Mutating a nanobody against a YgiT-type zinc finger protein

A tyrosine on a helix of the target, a YgiT-type zinc finger protein, sat where the loops of the starting nanobody converged. Hydrophobic side chains lay on one side of it, and several arginines bordered the site. All the structures and binding effects here came from a predictive model, and none from a laboratory experiment.

Target sequence: MENQRDFCTECRRETNYTLKKIKINRTIREKEYAFEITAAFCNECGGEMGIPGLMDYNMKEIDEQYRHSNILQRLECYYG

Starting nanobody: QVQLQESGGGLVQAGGSLRLSCAASGSIFSAGILGWYRQAPGKQRELVAAIFRSGSTDYANSVKGRFTISRDNAANTVYLQMNSLKPEDTAVYYCNVLYISVYYDDYDYWGQGTQVTVSS

A model of the two together, with the target as the first chain:
């Protein structure tokens, strides 16, 4: 295990955790998206953990995935 | 209550400039994709410019090189600098915050709009 430790609210103590990529689905303005994010899971209980900075990182990742799938589509259609 | 408030619209001659501002209340501003849209009479609302949390920006082709979107996180304000204005830029301009979250509901907030009129 790497040095990935933080407080697990379910275990009520510091535990090791594992980062995994997961997909979340959203419908935004009548269009469906599948976003890939990174989540942390406690190695002891398997519960999802809140890691400092992870939410901010994921929100930036969602923005970029949304940008690539949506705002430029109209321009790319010109070159079809 | 108003959560997004646009200002800075008005009447301007072709070739002129205007700067639009949109002030937001609360934490929705720092967590979302910020955008300016516009709607001319009889047309659909269209994206003009967007700024992402990374600082990346996208522009409609019709405004590239003339318009610049920017943000001031300390003031919870997004700006649209509009230079070299043309009559075809005449529209109501709307501020938008699109919040896409892992842990919370998604939100799509719109301002009430500000009129920009460009005369020949």
């Amino acid at each position: 295990m790497e040095n990935q430790r933080d407080f697990c609210t379910e275990c009520r103590r510091e535990t090791n955790y594992t980062l995994k990529k997961i997909k979340i689905n959203r419908t935004i303005r009548e269009k469906e998206y599948a976003f890939e994010i990174t989540a942390a899971f406690c190695n002891e209980c398997g519960g999802e953990m809140g890691i400092p900075g992870l939410m901010d990182y994921n929100m930036k990742e969602i923005d970029e995935q949304y940008r690539h799938s949506n705002i430029l589509q109209r321009l790319e259609c010109y070159y079809g | 209550q108003v959560q997004l408030q646009e200002s800075g619209g008005g009447l301007v001659q072709a070739g002129g400039s205007l700067r639009l501002s949109c002030a937001a209340s609360g934490s929705i501003f720092s967590a979302g994709i910020l955008g300016w849209y516009r709607q001319a009479p009889g047309k659909q609302r269209e994206l003009v410019a967007a700024i992402f949390r990374s600082g990346s920006t996208d522009y409609a082709n019709s405004v590239k090189g003339r318009f610049t979107i920017s943000r001031d996180n300390a003031a919870n304000t997004v700006y649209l600098q509009m230079n070299s204005l043309k009559p075809e830029d005449t529209a109501v301009y709307y501020c938008n915050v699109l919040y896409i979250s892992v842990y919370y509901d998604d939100y799509d907030y719109w301002g009430q709009g500000t009129q920009v009129t460009v005369s020949s």

Numbering runs sequentially along each chain, with no antibody scheme. The tyrosine was target Tyr66, touched by binder Ile33 in CDR1 and by Leu98 and Ile100 in CDR3. CDR2 lay against the same helix at target Asp63 and Arg67, while CDR3 reached across to target Arg26, Ile28 and Arg29. Each trial was built on and compared with the parent sequence, meaning the best design up to that point.

In the first trial, Phe52Tyr/Ser56Glu in CDR2 appeared beneficial to predicted binding. Binder Ser56 had merely rested against target Arg67, whereas the glutamate added a salt bridge, joining the one from binder Asp58. Tyr52 kept the phenylalanine's contact with Arg67 but lost the one with target Asp63. The added charge pairing was a plausible source of the gain, though neither mutation was tried alone. Both entered the parent sequence.

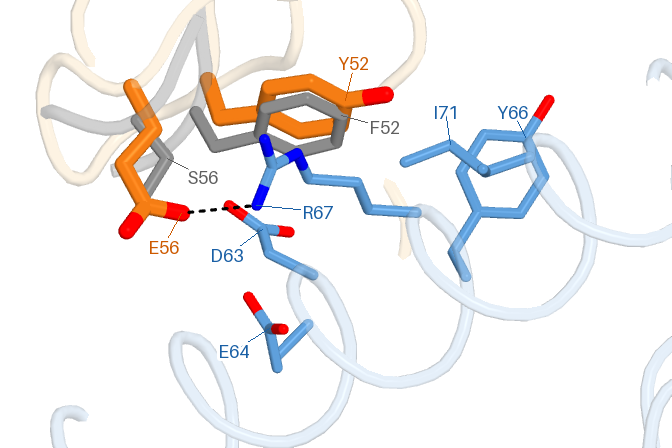
Phe52Tyr/Ser56Glu near target Asp63, Tyr66 and Arg67, with old side chains in gray, new ones in orange and target residues in blue. Here and below, any dashes link polar atoms that lie close in one sampled model; only those that persist from model to model count as bonds in the text.

Ile100Trp, compared with the parent sequence, was predicted to reduce affinity sharply. This CDR3 isoleucine had nestled among target Ile28, Phe35, Ile62 and Tyr66, a hydrophobic pocket between strands and helix. With tryptophan, the model could not place the binder reliably. The indole was probably too bulky for a space that suited a compact, branched side chain.

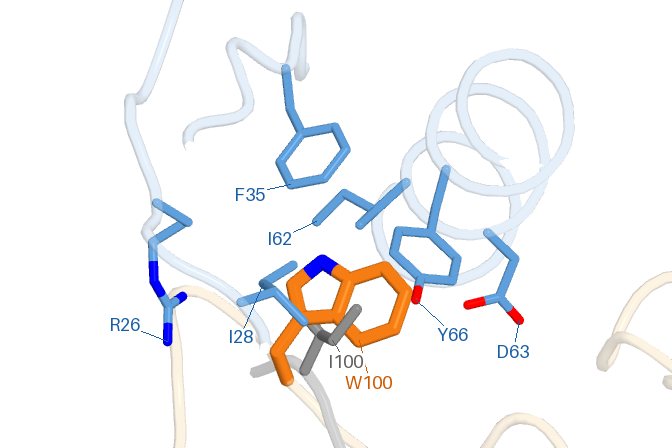
Ile100Trp among target Ile28, Phe35, Ile62 and Tyr66.

Following Tyr52Pro/Asp58Met in CDR2, the target was expected to be bound less well than by the parent sequence. Binder Tyr52 had leaned on target Arg67, and Asp58 had paired with that arginine while touching target Ile71. No dependable complex emerged. Methionine could not supply the negative charge, and proline removed the ring while constraining the backbone, so either could have been responsible.

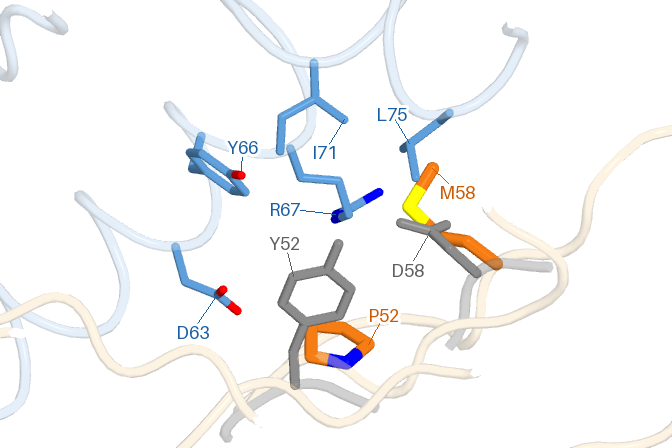
Tyr52Pro/Asp58Met near target Tyr66, Arg67 and Ile71.

Asp108Gln in CDR3 appeared highly detrimental to predicted binding. The aspartate had formed a salt bridge with Arg29, on a target loop, and without it the binder's placement became uncertain. Glutamine can hydrogen bond to arginine but carries no charge, which suggested that this particular parent sequence relied on the ion pair.

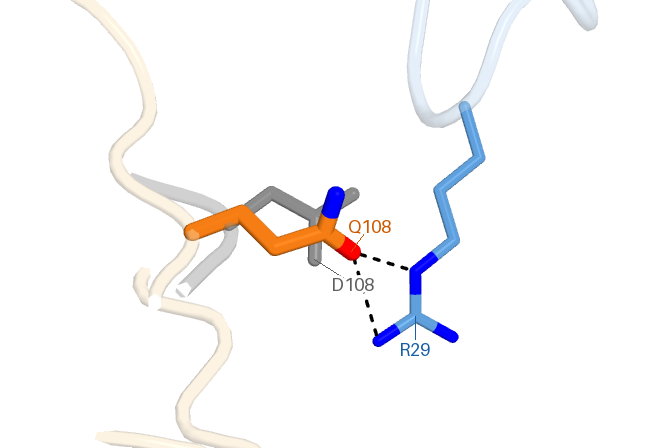
Asp108Gln beside target Arg29.

Asp58Asn/Ile100Leu, relative to the parent sequence, was predicted to lower affinity substantially. Asparagine removed the CDR2 charge that had paired with target Arg67, and leucine shifted the branch point of the CDR3 side chain in the pocket by target Phe35. The model settled on no convincing arrangement. Both mutations looked conservative, but they altered separate parts of the interface at once, and their effects could not be separated.

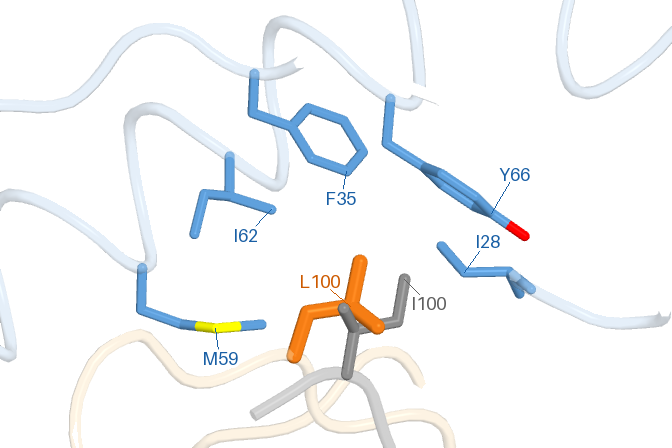
Ile100Leu with target Ile28, Phe35, Ile62 and Tyr66.

After Tyr52His/Thr57Asn/Tyr99Pro, the target was expected to be bound far more weakly. In CDR2, Tyr52 had lain against target Arg67 and Thr57 had only grazed it, while Tyr99 in CDR3 had touched target Met59. The variant had no trustworthy docking. A smaller, more polar ring at 52 or a proline just before binder Ile100 might each have unsettled it.

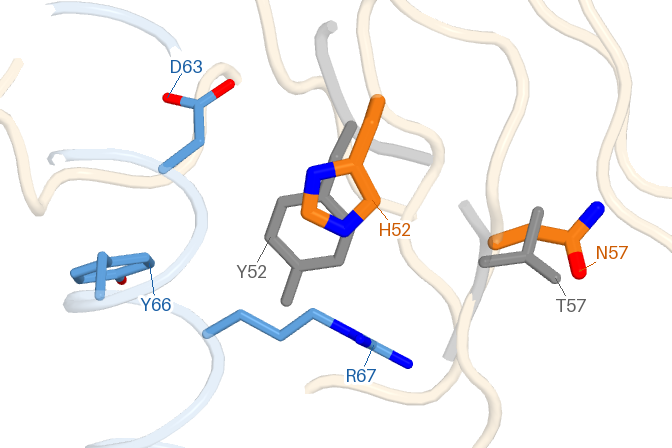
Tyr52His and Thr57Asn laid onto the earlier design's pose, near target Asp63, Tyr66 and Arg67.

Tyr52Gly/Tyr99Phe appeared very harmful to modelled binding, and the complex could not be predicted with confidence. Phenylalanine retained the ring that had met target Met59, losing only a hydroxyl. Glycine removed the whole side chain that had met target Arg67 and made CDR2 more flexible. That made it the likelier culprit, although the trial did not isolate it.

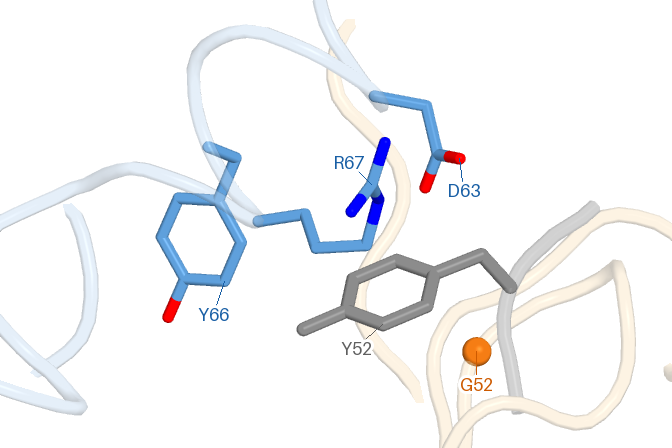
Tyr52Gly near target Asp63, Tyr66 and Arg67.

Tyr52Asp, set against the parent sequence, was predicted to reduce affinity. The new aspartate did form a salt bridge with target Arg67, but it also sat close to the like charge of target Asp63. Meanwhile, binder Glu56 and Asp58 both lost their bridges to Arg67. The extra acid seemed to compete for an arginine that already had partners, while adding repulsion and giving up an aromatic surface.

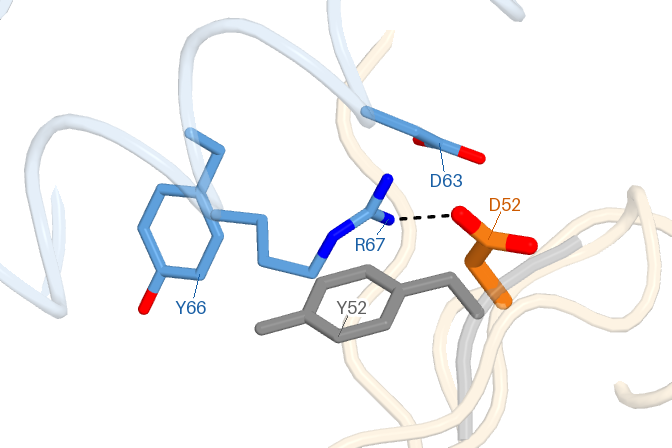
Tyr52Asp with target Asp63, Tyr66 and Arg67.

Following Arg53Ile/Tyr104Glu/Asp106Pro, the target was expected to be bound better than by the parent sequence. In CDR2, Ile53 gave up the arginine's salt bridge to target Asp63 and its contact with target Met59, but still touched Asp63 and kept a backbone hydrogen bond to it. In CDR3, Tyr104 had made no lasting contact, whereas Glu104 formed a backbone hydrogen bond with target Arg26. Pro106 traded the aspartate's bridge to Arg26 for packing against both Arg26 and target Ile28.

Other binder residues adjusted too. Ser54 gained a backbone hydrogen bond with Asp63, Val102 gained one with Arg26, and Tyr52 came against Asp63 as Ile33 left it. A closer fit may have outweighed the lost ion pairs, but no single mutation could be credited. All three were carried forward.

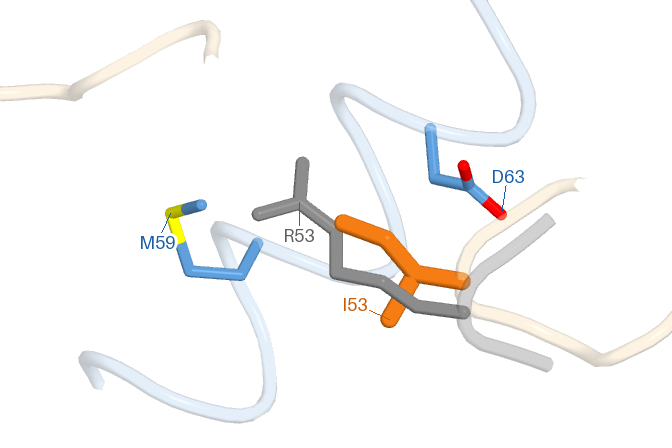
Arg53Ile near target Met59 and Asp63.

Tyr52Ser/Asp108Thr appeared severely detrimental to predicted binding. Binder Tyr52 had spanned target Asp63, Tyr66 and Arg67, and Asp108 had been paired with target Arg29. The nanobody now docked differently, with Ser52 against target Ile71 and Thr108 just brushing target Tyr79. Removing contacts from both ends of the interface perhaps left too little to hold the original orientation.

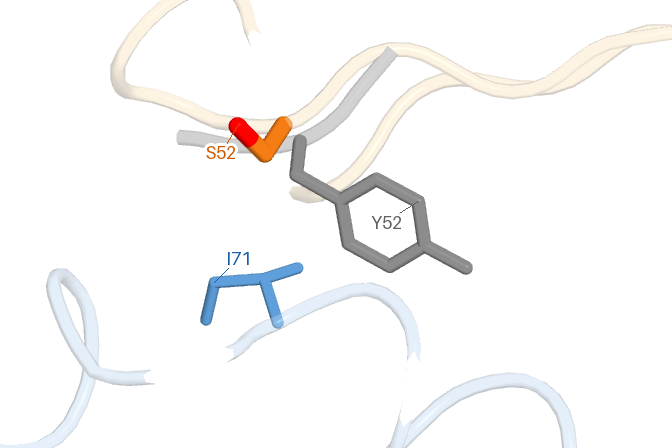
Tyr52Ser near target Ile71, with the old binder laid onto the new pose.

Tyr52Glu/Tyr103Ser, compared with the parent sequence, was predicted to weaken affinity greatly, and no reliable complex was found. Glutamate put an acid where the CDR2 ring had touched target Asp63, inviting the same repulsion as aspartate had. Serine also removed the CDR3 ring that had rested on target Met55, so the loss could have come from either site.

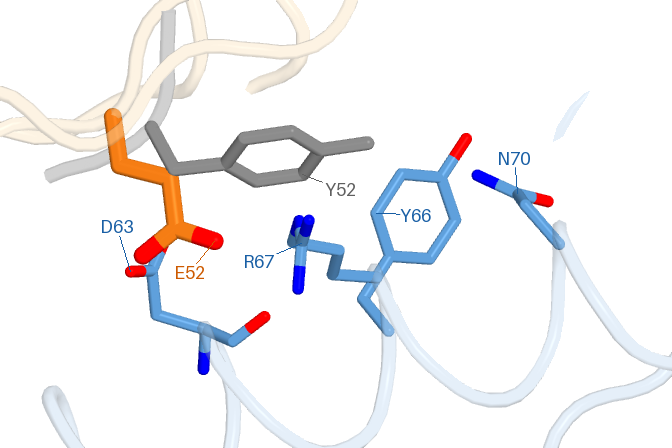
Tyr52Glu laid onto the earlier design's pose, near target Asp63, Tyr66, Arg67 and Asn70.

With Thr57Tyr/Ile100Leu, the target was expected to be bound less tightly. Binder Thr57 had skimmed target Arg67, and the tyrosine found no stable partner. Leu100 still met target Ile28, Ile62 and Tyr66 but no longer reached Phe35, and binder Asp58 lost its bridge to Arg67. New contacts from binder Tyr37, Tyr52 and Val102, to target Arg29, Asn70 and Asn58 respectively, did not compensate. Leucine may have filled the pocket less well, although it was never tried alone.

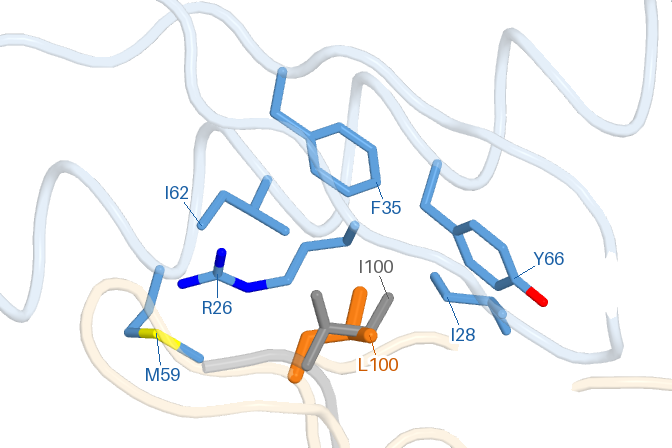
Ile100Leu among target Ile28, Phe35, Ile62 and Tyr66.

Thr57Ile in CDR2 appeared inconsequential for predicted binding. Like threonine, isoleucine made only glancing contact with target Arg67, so exchanging a hydroxyl for hydrocarbon probably changed little that the target could sense. The parent sequence kept its threonine.

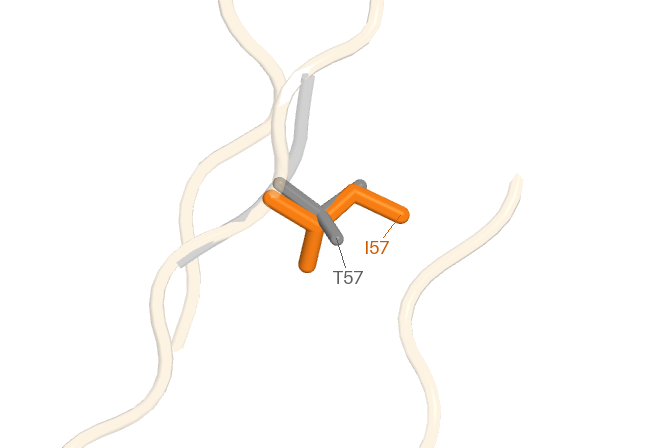
Thr57Ile, with no target residue close enough to be drawn.

Ser101Pro in CDR3, relative to the parent sequence, was predicted to enhance affinity. The serine had made a backbone hydrogen bond with target Arg26, while proline only lightly touched target Arg26, Met59 and Ile62. The gains came next door, where binder Val102 added contacts with target Asn58 and Met59, and Tyr103 with target Glu48. Proline restricts the backbone and may have held the loop in a shape that presented those neighbors better. It joined the parent sequence.

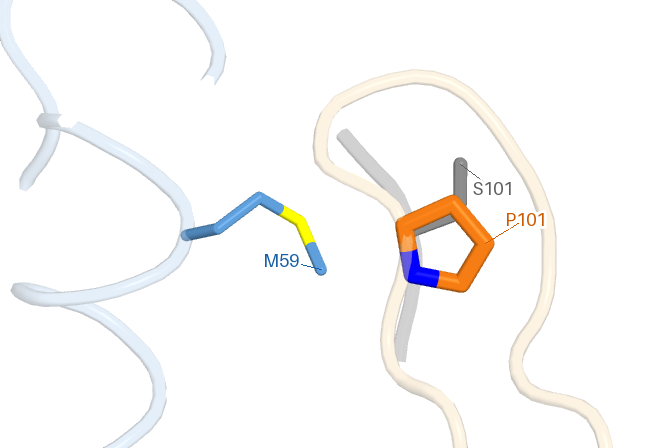
Ser101Pro beside target Met59.

Following Leu98His/Tyr103Ile in CDR3, the target was expected to be bound much worse, with no credible placement for the binder. Leu98 had sat against target Ile28 and Tyr66, a largely nonpolar spot that probably suited histidine poorly. Tyr103 had rested on target Met55 and Glu48 and hydrogen bonded to the latter, which an isoleucine side chain could not do. Their shares of the loss remained unknown.

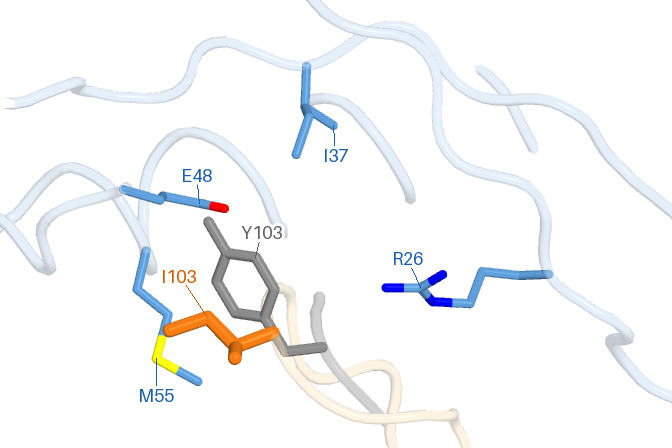
Tyr103Ile near target Glu48 and Met55.

Val102Tyr in CDR3 appeared detrimental to modelled binding. Valine had fitted against target Met55, Asn58, Met59 and Ile62. Tyrosine kept the first two and the backbone hydrogen bond with target Arg26, but exchanged Met59 and Ile62 for target Ile37. Binder Tyr103 also lost its hold on target Glu48, suggesting that the larger ring had pushed the loop tip out of place.

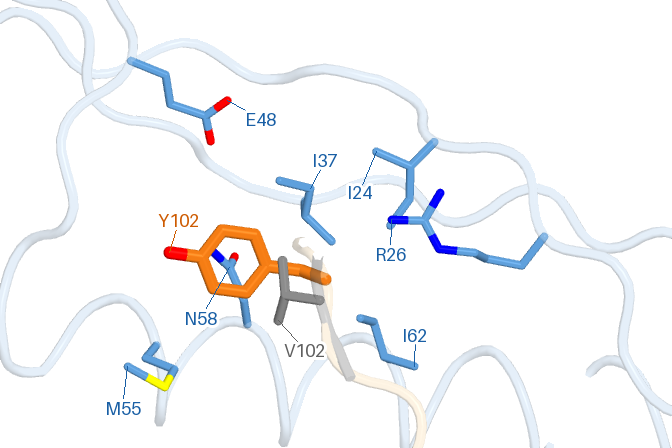
Val102Tyr among target Arg26, Ile37, Met55, Asn58 and Ile62.

Tyr99Trp/Tyr103Leu in CDR3, compared with the parent sequence, was predicted to reduce affinity. Despite its size, Trp99 scarcely reached target Met59, which the tyrosine had lain against. Leu103 kept the contact with target Met55 but lost both the packing and the hydrogen bond with target Glu48. Either change could have accounted for the decline.

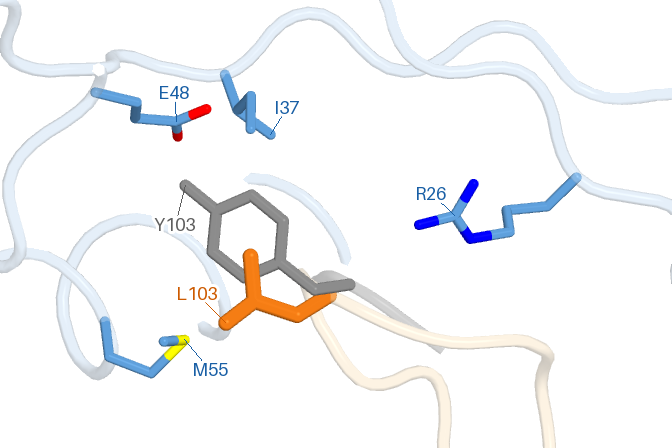
Tyr103Leu near target Glu48 and Met55.

When Asp108Gln was made in the current parent sequence, the target was expected to be bound about as well as before. Glutamine stayed against target Arg29 and replaced the salt bridge with a hydrogen bond, while binder Tyr99 lost touch with target Met59. The same mutation had been very costly earlier, so the intervening changes, mostly in CDR3, may have made the interface less dependent on this charge. Aspartate was retained.

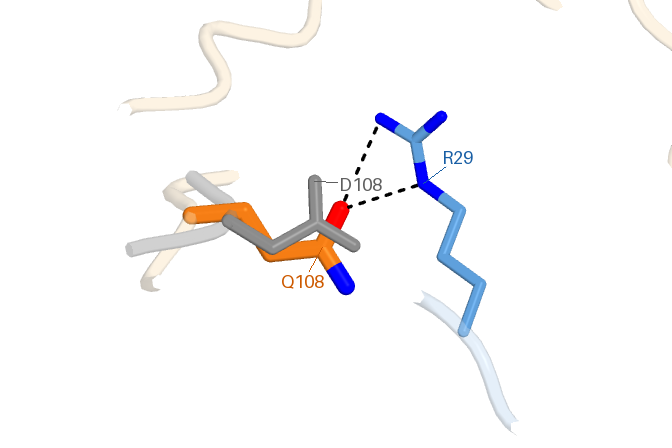
Asp108Gln next to target Arg29.

The best design overall carried Phe52Tyr/Arg53Ile/Ser56Glu/Ser101Pro/Tyr104Glu/Asp106Pro. It was predicted to bind far better than the starting nanobody, and its interface was modelled with confidence.

Final nanobody: QVQLQESGGGLVQAGGSLRLSCAASGSIFSAGILGWYRQAPGKQRELVAAIYISGETDYANSVKGRFTISRDNAANTVYLQMNSLKPEDTAVYYCNVLYIPVYEDPYDYWGQGTQVTVSS

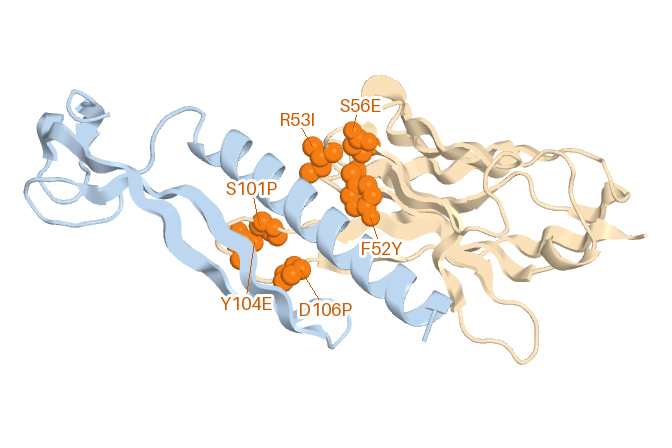
The whole final complex, with the target in pale blue, the binder in pale orange and side chains that differ from the start as orange spheres.

Taken together, the predictions favored a compact hydrophobic core in CDR3: binder Ile100 in the pocket of target Ile28, Phe35, Ile62 and Tyr66, Leu98 beside it, and a small Val102 against the helix from target Met55 to Ile62. Large aromatics at 100 or 102 were best avoided. The loop did well with Pro101, with Pro106 and Glu104 as part of a joint change, and with Tyr103, whose ring and polar group suited target Met55 and Glu48.

In CDR2, the predictions favored an aromatic at 52, ending with a tyrosine that lay across target Asp63, Tyr66 and Arg67 and hydrogen bonded to Asn70. Every variant with a smaller or acidic residue there fared worse, though most carried other mutations. Acids seemed better placed at binder 56 and 58, facing Arg67, with Asp58 holding the salt bridge in the final model. Position 57 offered little. Target Arg29 favored a polar partner at binder 108, where aspartate was the safer choice and glutamine was tolerated only in the final background. Beyond that, the predictions gave no support to maximizing salt bridges, since some could be traded away when packing and backbone hydrogen bonds took their place.